Designing a minibinder against a MerR family regulator

The binder covers a largely helical surface of its target, where nonpolar side chains lie among charged and polar ones. That target is a bacterial, heavy-metal-dependent transcriptional activator/repressor of the MerR family, and the binder is a small helical protein of 76 residues.

The target sequence: MNIGELSKSSGVTTKLIRHYESIGLIPKTRRTDNGYRLYSEDDVHYVRFIKRSRELGFSLEDIKSLIGLWKNKSRSSKQVKQLAEKHLEELNLKLKQIKDMTDTLKHLVNHCHGDHRPDCPILKKLETEA

The starting binder: GPFPSASAEDGEWTRERILRILRRNVRILERMLDDLDSDPDAEYAAENSINGILRRIARALKRIIRAIMAALEAAA

Predicted structure:
């Protein structure tokens, strides 16, 4: 299949497919006698795997490692588990930081409101300090 | 919680204490955005990926916090 057909089958743009080839995430494709690139069903599977892994937030470096484990039929489930656990830890850290920030904003909102007052008490107090 | 002493002194939050906390939050958000943008194909990633969503949340929070900081600084 050509690159346009690979793009449609995988849901990945042709620009991004060429990028993945250039950085070695998918193997170099064969060419026809006329010089056109020739892709196989294996290439559809590689591109779909890369797409799904990117949606989960894995880096290209991690995806390269995952593809290496996938191609090696003796791959260790321990190595896949370790990559997933590291990724979850990184996501959980970002979630905690965001949670702490929204807690700060919640405290500011709670102190900018009286049920009978239209303005923010914290900002009003700060405005009147000399 | 990250602000137990701040909660206990609700009426005594100073402009400088609030600004210090908000500046720290901006630095954390900038670090988070740097981590999310370290991926060479970040601009090619789908907006609905986990990193795309986190990036949009972090940028929105940074904008909101900077607007609050500007208001507090102008009130002085």
């Amino acid at each position: 299949m050509n690159i346009g057909e690979l793009s449609k089958s995988s849901g990945v743009t042709t620009k991004l497919i060429r990028h993945y080839e250039s950085i070695g995430l998918i193997p170099k494709t064969r060419r026809t006698d006329n010089g056109y690139r020739l892709y196989s069903e294996d290439d559809v599977h590689y591109v779909r795997f890369i797409k799904r892994s990117r949606e989960l937030g894995f880096s290209l470096e991690d995806i390269k490692s995952l593809i290496g484990l996938w191609k090696n039929k003796s791959r260790s489930s321990k190595q896949v588990k370790q990559l997933a656990e590291k990724h979850l830890e990184e996501l959980n850290l970002k979630l905690k930081q965001i949670k702490d920030m929204t807690d700060t904003l919640k405290h500011l909102v709670n102190h900018c409101h009286g049920d009978h007052r239209p303005d923010c008490p914290i900002l009003k107090k700060l405005e009147t300090e000399a | 919680g990250p602000f137990p002493s701040a909660s206990a002194e609700d009426g005594e939050w100073t402009r400088e204490r609030i600004l210090r906390i908000l500046r720290r939050n901006v630095r954390i958000l900038e670090r988070m955005l740097d981590d999310l943008d370290s991926d060479p194909d970040a601009e090619y990633a789908a907006e609905n990926s986990i990193n795309g969503i986190l990036r949009r949340i972090a940028r929105a929070l940074k904008r909101i916090i900077r607007a609050i900081m500007a208001a507090l600084e102008a009130a002085a």

Every structure and outcome here expresses how a computer model sees the interface, and none comes from an experiment. Each candidate is made from the best design so far, called the current lead, and is compared with it.

1. What happens with alanine in place of the binder's Phe3, a loop residue that rests against the target's Thr104 and His107? The modelled interaction stays about the same, and the starting design remains the current lead. Ala3 has no lasting contact with the target, and the binder shifts its position. Since removing the ring costs so little, its contacts probably add little to the interface.

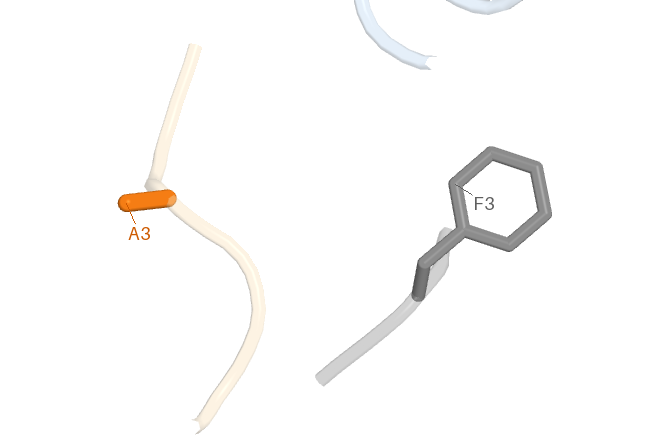
Alanine (orange) in place of Phe3 (gray), with the old binder laid onto the new pose; target residues, blue in close-ups, are too distant to appear here. In every panel, a dashed line is a polar contact in that particular model; the text goes by what most predictions agree on, which may be fewer bonds.

2. How does the binder fare with histidine in place of Asn25, which lies against the target's Met101 from helix 2? The modelled interaction gets stronger, and this candidate becomes the current lead. His25 keeps the Met101 contact and also touches the target's Thr104, forming a hydrogen bond with it, while the binder's Tyr44 loses contact with the target's Lys15. The likely advantage is that histidine reaches farther than asparagine and combines a flat packing surface with nitrogens that can hydrogen-bond.

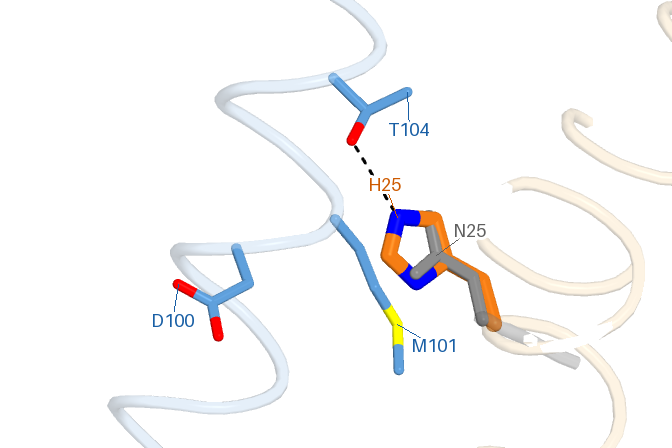
Histidine in place of Asn25, with the target's Asp100, Met101 and Thr104.

3. What about valine in place of Ile50, a helix 3 residue that touches the target's Leu56 and Leu91 and shares a backbone-to-backbone hydrogen bond with its Glu55? The modelled interaction is essentially unchanged, so the current lead keeps isoleucine. Val50 retains the hydrogen bond and the Leu56 contact but no longer reaches Leu91. Elsewhere, the binder's Pro40 and Tyr44 meet the target's Leu60 and Lys15, respectively. Isoleucine's extra carbon seems dispensable here.

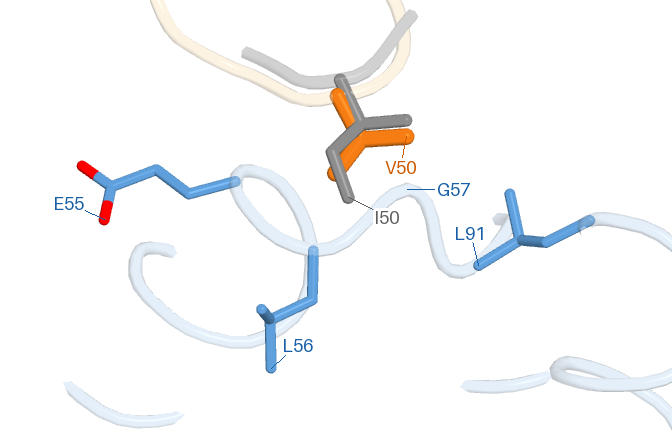
Valine in place of the binder's Ile50, with the target's Glu55, Leu56, Gly57 and Leu91.

4. What comes of asparagine in place of Gly1, at the tip of the binder's opening loop and without steady target contact? The modelled interaction holds about level, and the change is set aside. Asn1 finds no stable partner either, which may explain the result. Contacts do appear between the binder's Tyr44 and Leu72 and the target's Lys15 and Ile122, respectively, but bring no clear benefit.

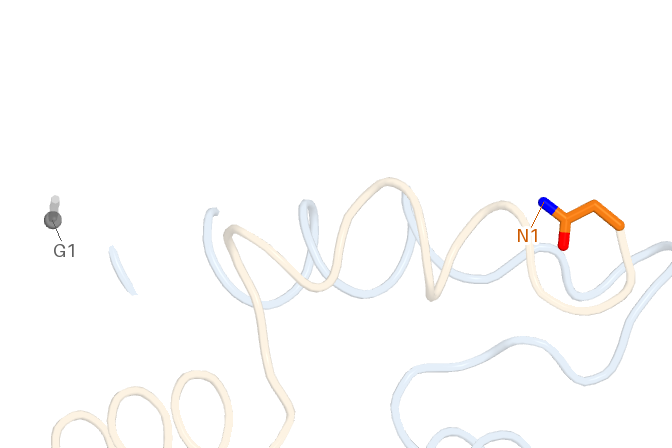
Asparagine in place of Gly1, with the old binder overlaid on the new pose and no target residue near enough to draw.

5. How does the interface respond to aspartate in place of Ala45, which has no regular target contact from the loop between binder helices 2 and 3? The result is a stronger modelled interaction, and Asp45 joins His25 in the current lead. It forms a salt bridge with the target's Arg54. In the same loop, Asp39 gains a hydrogen bond to the backbone of the target's Leu60, and Asp41 gains a backbone hydrogen bond to Arg54. Pairing with the positive arginine probably helps directly, and may also settle the loop.

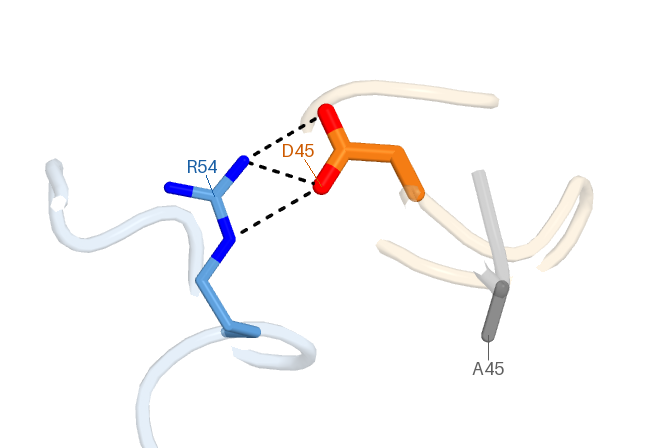
Aspartate in place of Ala45 beside the target's Arg54, with the old binder laid onto the new pose.

6. What follows from combining arginine in place of Asp10, leucine in place of Asp41 and valine in place of Ile50? The binder's Asp10, in helix 1, has no steady target contact. Its loop residue Asp41 touches the target's Leu60 and hydrogen-bonds to His19 and, through the backbone, to Arg54, while Ile50 still engages the target's Glu55, Leu56 and Leu91. The modelled interaction gets stronger, and all three changes are carried forward. Leu41 nestles against the target's Tyr20, Ile23, Leu25, Arg54 and Leu60. Val50 keeps the backbone bond and touches the target's Leu56 and Gly57, and Arg10 stays out of the interface. The binder's Asp39 now leans on Arg54, and its Pro40 gains a backbone hydrogen bond to His19. Covering a mostly nonpolar patch with leucine is a plausible explanation, although this candidate alone cannot separate the changes.

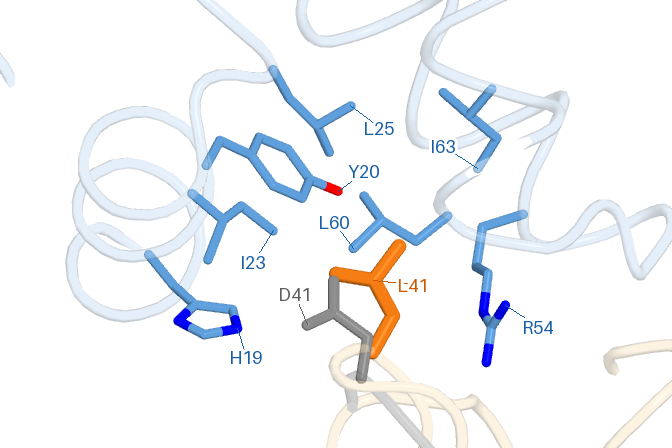
Leucine in place of Asp41, with the target's His19, Tyr20, Ile23, Leu25, Arg54, Leu60 and Ile63.

7. What is the effect of glutamate in place of the binder's Leu41, which occupies that patch around the target's Tyr20, Ile23 and Leu25? The modelled interaction gets weaker, so leucine stays. Glu41 touches the target's His19 and Arg54, hydrogen-bonding to the histidine, but leaves the nonpolar residues behind. The binder shifts, its Asp39 loses the packing against Arg54 and the bond to Leu60, and its Pro40 loses the bond to His19. This single change shows that position 41 matters, probably because a charged group is costly to bury where leucine fits readily.

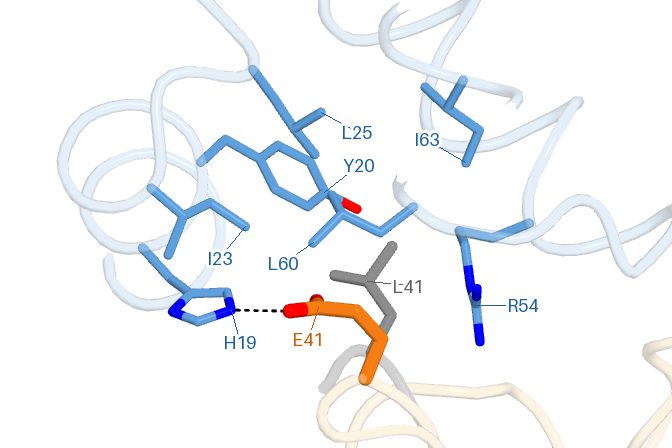
Glutamate in place of Leu41, with target residues including His19, Tyr20, Ile23, Leu25 and Arg54.

8. Does it matter if glutamine stands in place of Trp13, a binder loop residue lying against the target's His107? There is little difference in the modelled interaction, and the current lead is retained. Gln13 makes no persistent contact with the target, which suggests that the tryptophan, despite its size, contributes little there.

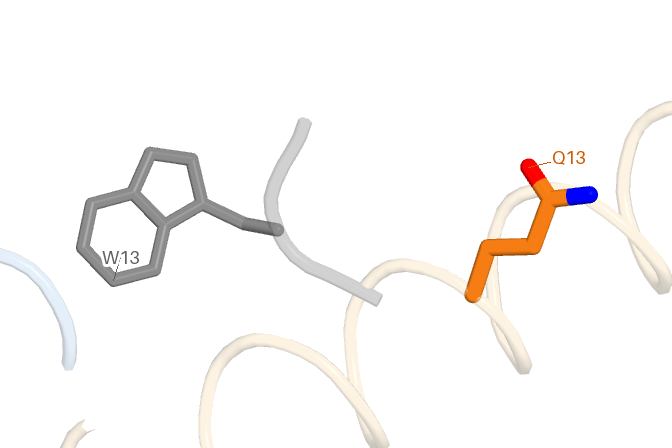
Glutamine in place of Trp13, with the old binder overlaid on the new pose and no target residue close enough to show.

9. How does a candidate do with glutamine in place of Arg31, lysine in place of Ser49 and alanine in place of Asn51? In the binder, Arg31 of helix 2 has no steady target contact, the loop residue Ser49 rests on the target's Glu55, and Asn51 of helix 3 grazes the target's Arg54 and Gly57. The modelled interaction gets much weaker, and none of the changes is kept. Lys49 only brushes Glu55 despite their opposite charges, and neither Gln31 nor Ala51 holds a contact. The binder's Asn48 now touches Arg54, while its Asp39 loses the hydrogen bond to the target's Leu60. The junction between the loop and helix 3 may be disturbed, but the loss cannot be assigned to any one change.

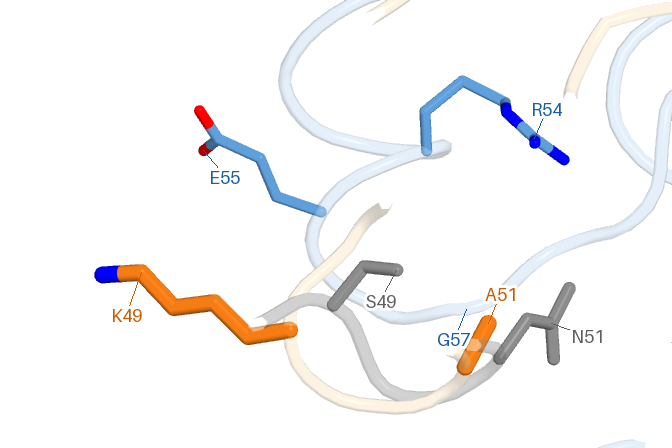
Lysine in place of Ser49 and alanine in place of Asn51, with the target's Arg54, Glu55 and Gly57.

10. What happens with proline in place of Phe3, aspartate in place of Leu41 and phenylalanine in place of Tyr44? Of these binder loop residues, Phe3 by now has no stable contact, Leu41 covers the nonpolar patch, and Tyr44 lies against the target's Lys15, Leu16 and His19. A weaker modelled interaction leaves the current lead in place. Asp41 hydrogen-bonds to the target's His19 and touches Leu60 but misses Tyr20, Ile23 and Leu25. Phe44 loses Lys15, and Pro3 remains unengaged. Among other adjustments, the binder's Asp39 stops packing against Arg54 and its Pro40 loses the bond to His19. The resemblance to the glutamate candidate points toward position 41, though the other changes may contribute.

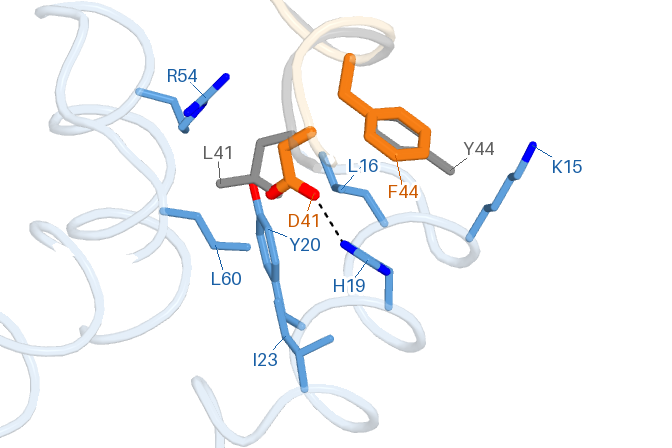
Aspartate in place of Leu41 and phenylalanine in place of Tyr44, with target residues including Lys15, Leu16, His19, Tyr20 and Leu60.

11. What about alanine in place of Ile18, glutamate in place of Ala46 and valine in place of Ile68? The binder's Ile18, in helix 2, touches the target's Leu108, its loop residue Ala46 has no regular partner, and its Ile68, in helix 3, meets the target's Leu108, Pro121 and Ile122. The modelled interaction comes out much the same, and the changes are dropped. Ala18 and Val68 only skim the target, and Glu46 lies near the like charge of the target's Glu55. The binder shifts, however, bringing its Trp13, Leu22 and Ile65 against the target's Thr104, Leu108 and Leu105, respectively. This repacking may offset the losses.

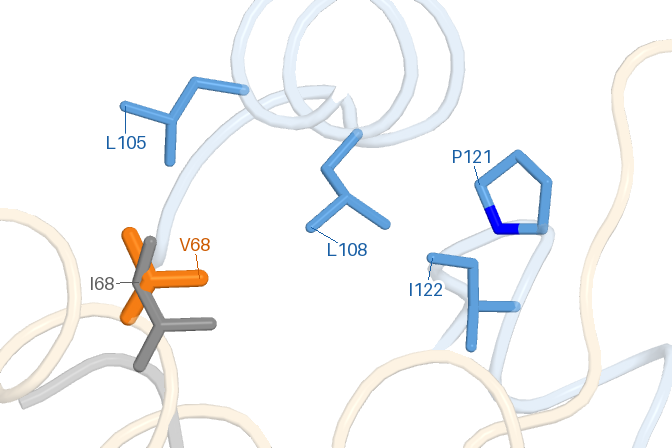
Valine in place of Ile68, with the target's Leu105, Leu108, Pro121 and Ile122.

12. How does the binder respond to proline in place of Glu12, a helix 1 residue with no lasting target contact? The modelled interaction hardly moves, and the current lead stands. Pro12 has no steady contact either. The binder's Trp13 gains the target's Thr104, while its Ala67 and Ile68 lose the target's Lys125 and Leu108, respectively. Proline often disrupts helices, but may be tolerated here because the helix is giving way to a loop.

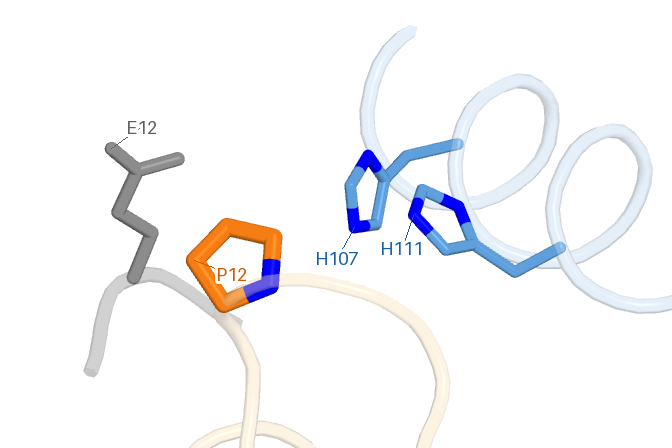
Proline in place of Glu12, with the target's His107 and His111.

13. What comes of methionine in place of the binder's Leu41, which touches the target's Tyr20, Ile23, Leu25, Arg54 and Leu60? The modelled interaction is about as strong as before, and the current lead keeps leucine. Met41 preserves all those contacts and also reaches the target's Ile63. The patch appears to accept another nonpolar side chain of similar size, with no evident reward for the added reach.

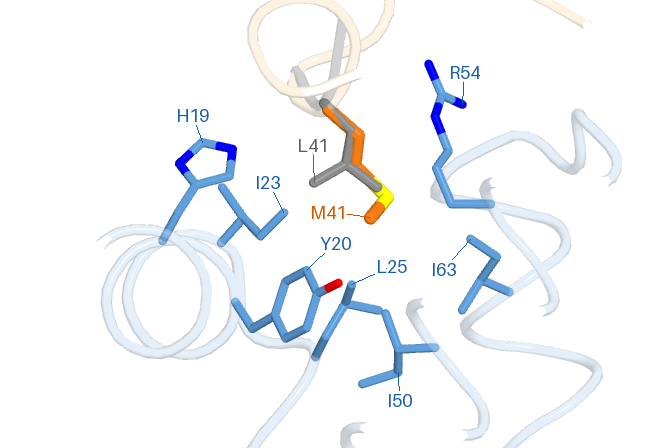
Methionine in place of Leu41, with target residues including Tyr20, Ile23, Leu25, Arg54 and Ile63.

14. What is the effect of valine in place of the binder's His25, which lies against the target's Met101 and Thr104 and hydrogen-bonds to the latter? The modelled interaction becomes weaker, so histidine is retained. Val25 touches only Met101. Other contacts rearrange, with the binder's Met32 trading the target's Lys94 for Gln97, for example. Like the original asparagine, valine fails to engage Thr104, which supports the idea that reaching this residue is what makes histidine useful.

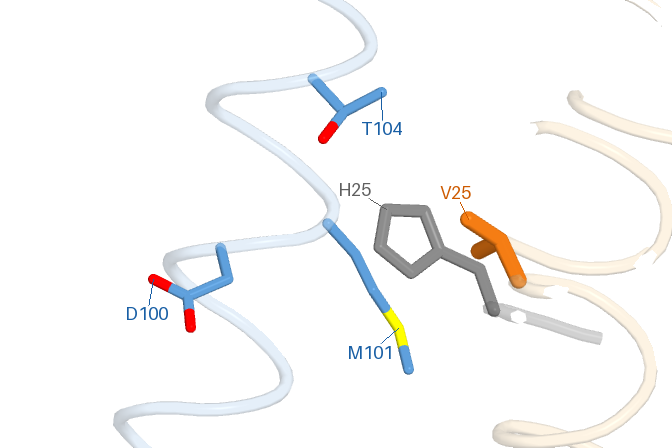
Valine in place of His25, with the target's Asp100, Met101 and Thr104.

15. How does the binder fare with valine in place of Trp13, its loop contact with the target's His107? No clear change appears in the modelled interaction, and tryptophan stays. Val13 has no steady hold on the target. Since polar glutamine and nonpolar valine both give up His107 without evident cost, that contact looks optional.

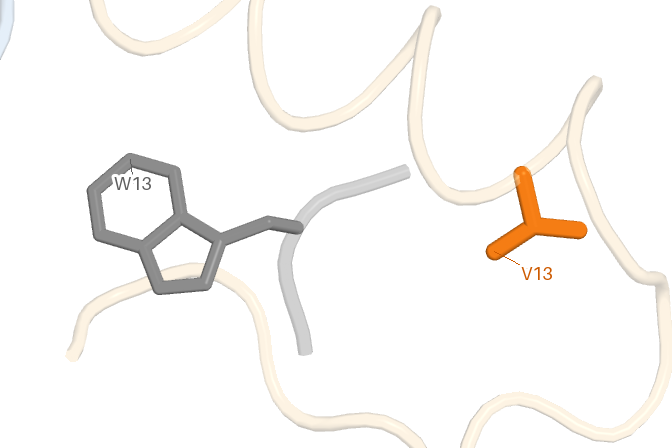
Valine in place of Trp13, with the old binder laid onto the new pose and no target residue within drawing range.

16. What follows from leucine in place of Ile18, asparagine in place of His25 and glutamine in place of Leu41? These binder residues touch, in turn, the target's Leu108, its Met101 and Thr104, and its nonpolar patch around Ile23. The modelled interaction gets weaker, and the candidate is set aside. Leu18 still meets Leu108, but Asn25 loses Thr104. Gln41 hydrogen-bonds to the target's His19 and touches Arg54 and Leu60, yet misses Tyr20, Ile23 and Leu25. Among other differences, the binder's Pro40 loses its bond to His19. The single changes already seen make positions 25 and 41 the likely causes, although their shares are unknown.

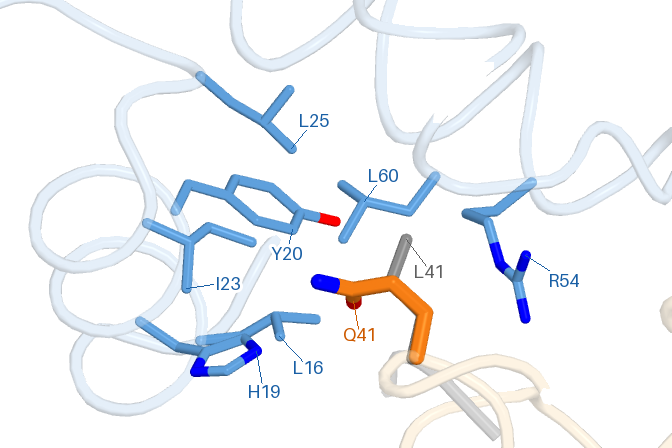
Glutamine in place of Leu41, with target residues including His19, Tyr20, Ile23, Arg54 and Leu60.

The best design overall is candidate 6, whose modelled interaction is much stronger than that of the starting binder and whose interface is predicted with confidence. It carries arginine in place of Asp10, histidine in place of Asn25, leucine in place of Asp41, aspartate in place of Ala45 and valine in place of Ile50.

Its sequence: GPFPSASAERGEWTRERILRILRRHVRILERMLDDLDSDPLAEYDAENSVNGILRRIARALKRIIRAIMAALEAAA

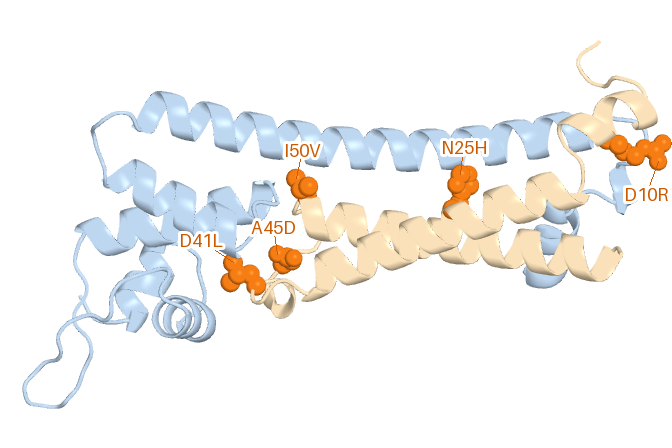
The whole final complex, with the target pale blue, the binder pale orange and the side chains that differ from the start as orange spheres.

What does this target want from a binder? In the loop between binder helices 2 and 3, the predictions favor leucine or methionine at position 41, covering the target's Tyr20, Ile23, Leu25 and Leu60, and aspartate at position 45, paired with the target's Arg54. On helix 2 they favor histidine at position 25, lying against the target's Met101 and hydrogen-bonding to Thr104. Isoleucine or valine serves at binder position 50, where the backbone bonds to the target's Glu55. The binder's Ile28, Leu29, Ile57 and Leu61 add nonpolar packing around the target's Ile98 and Met101, though no candidate tests them.

The predictions disfavor an acidic side chain at binder position 41, and probably a neutral polar one too, even when it offers a hydrogen bond. They also disfavor side chains at position 25 that fall short of the target's Thr104. The binder's Arg31, Ser49 and Asn51 call for caution, since changing them together weakens the modelled interaction greatly. Binder positions 1, 3, 12 and 13 tolerate the changes tried, with no predicted gain.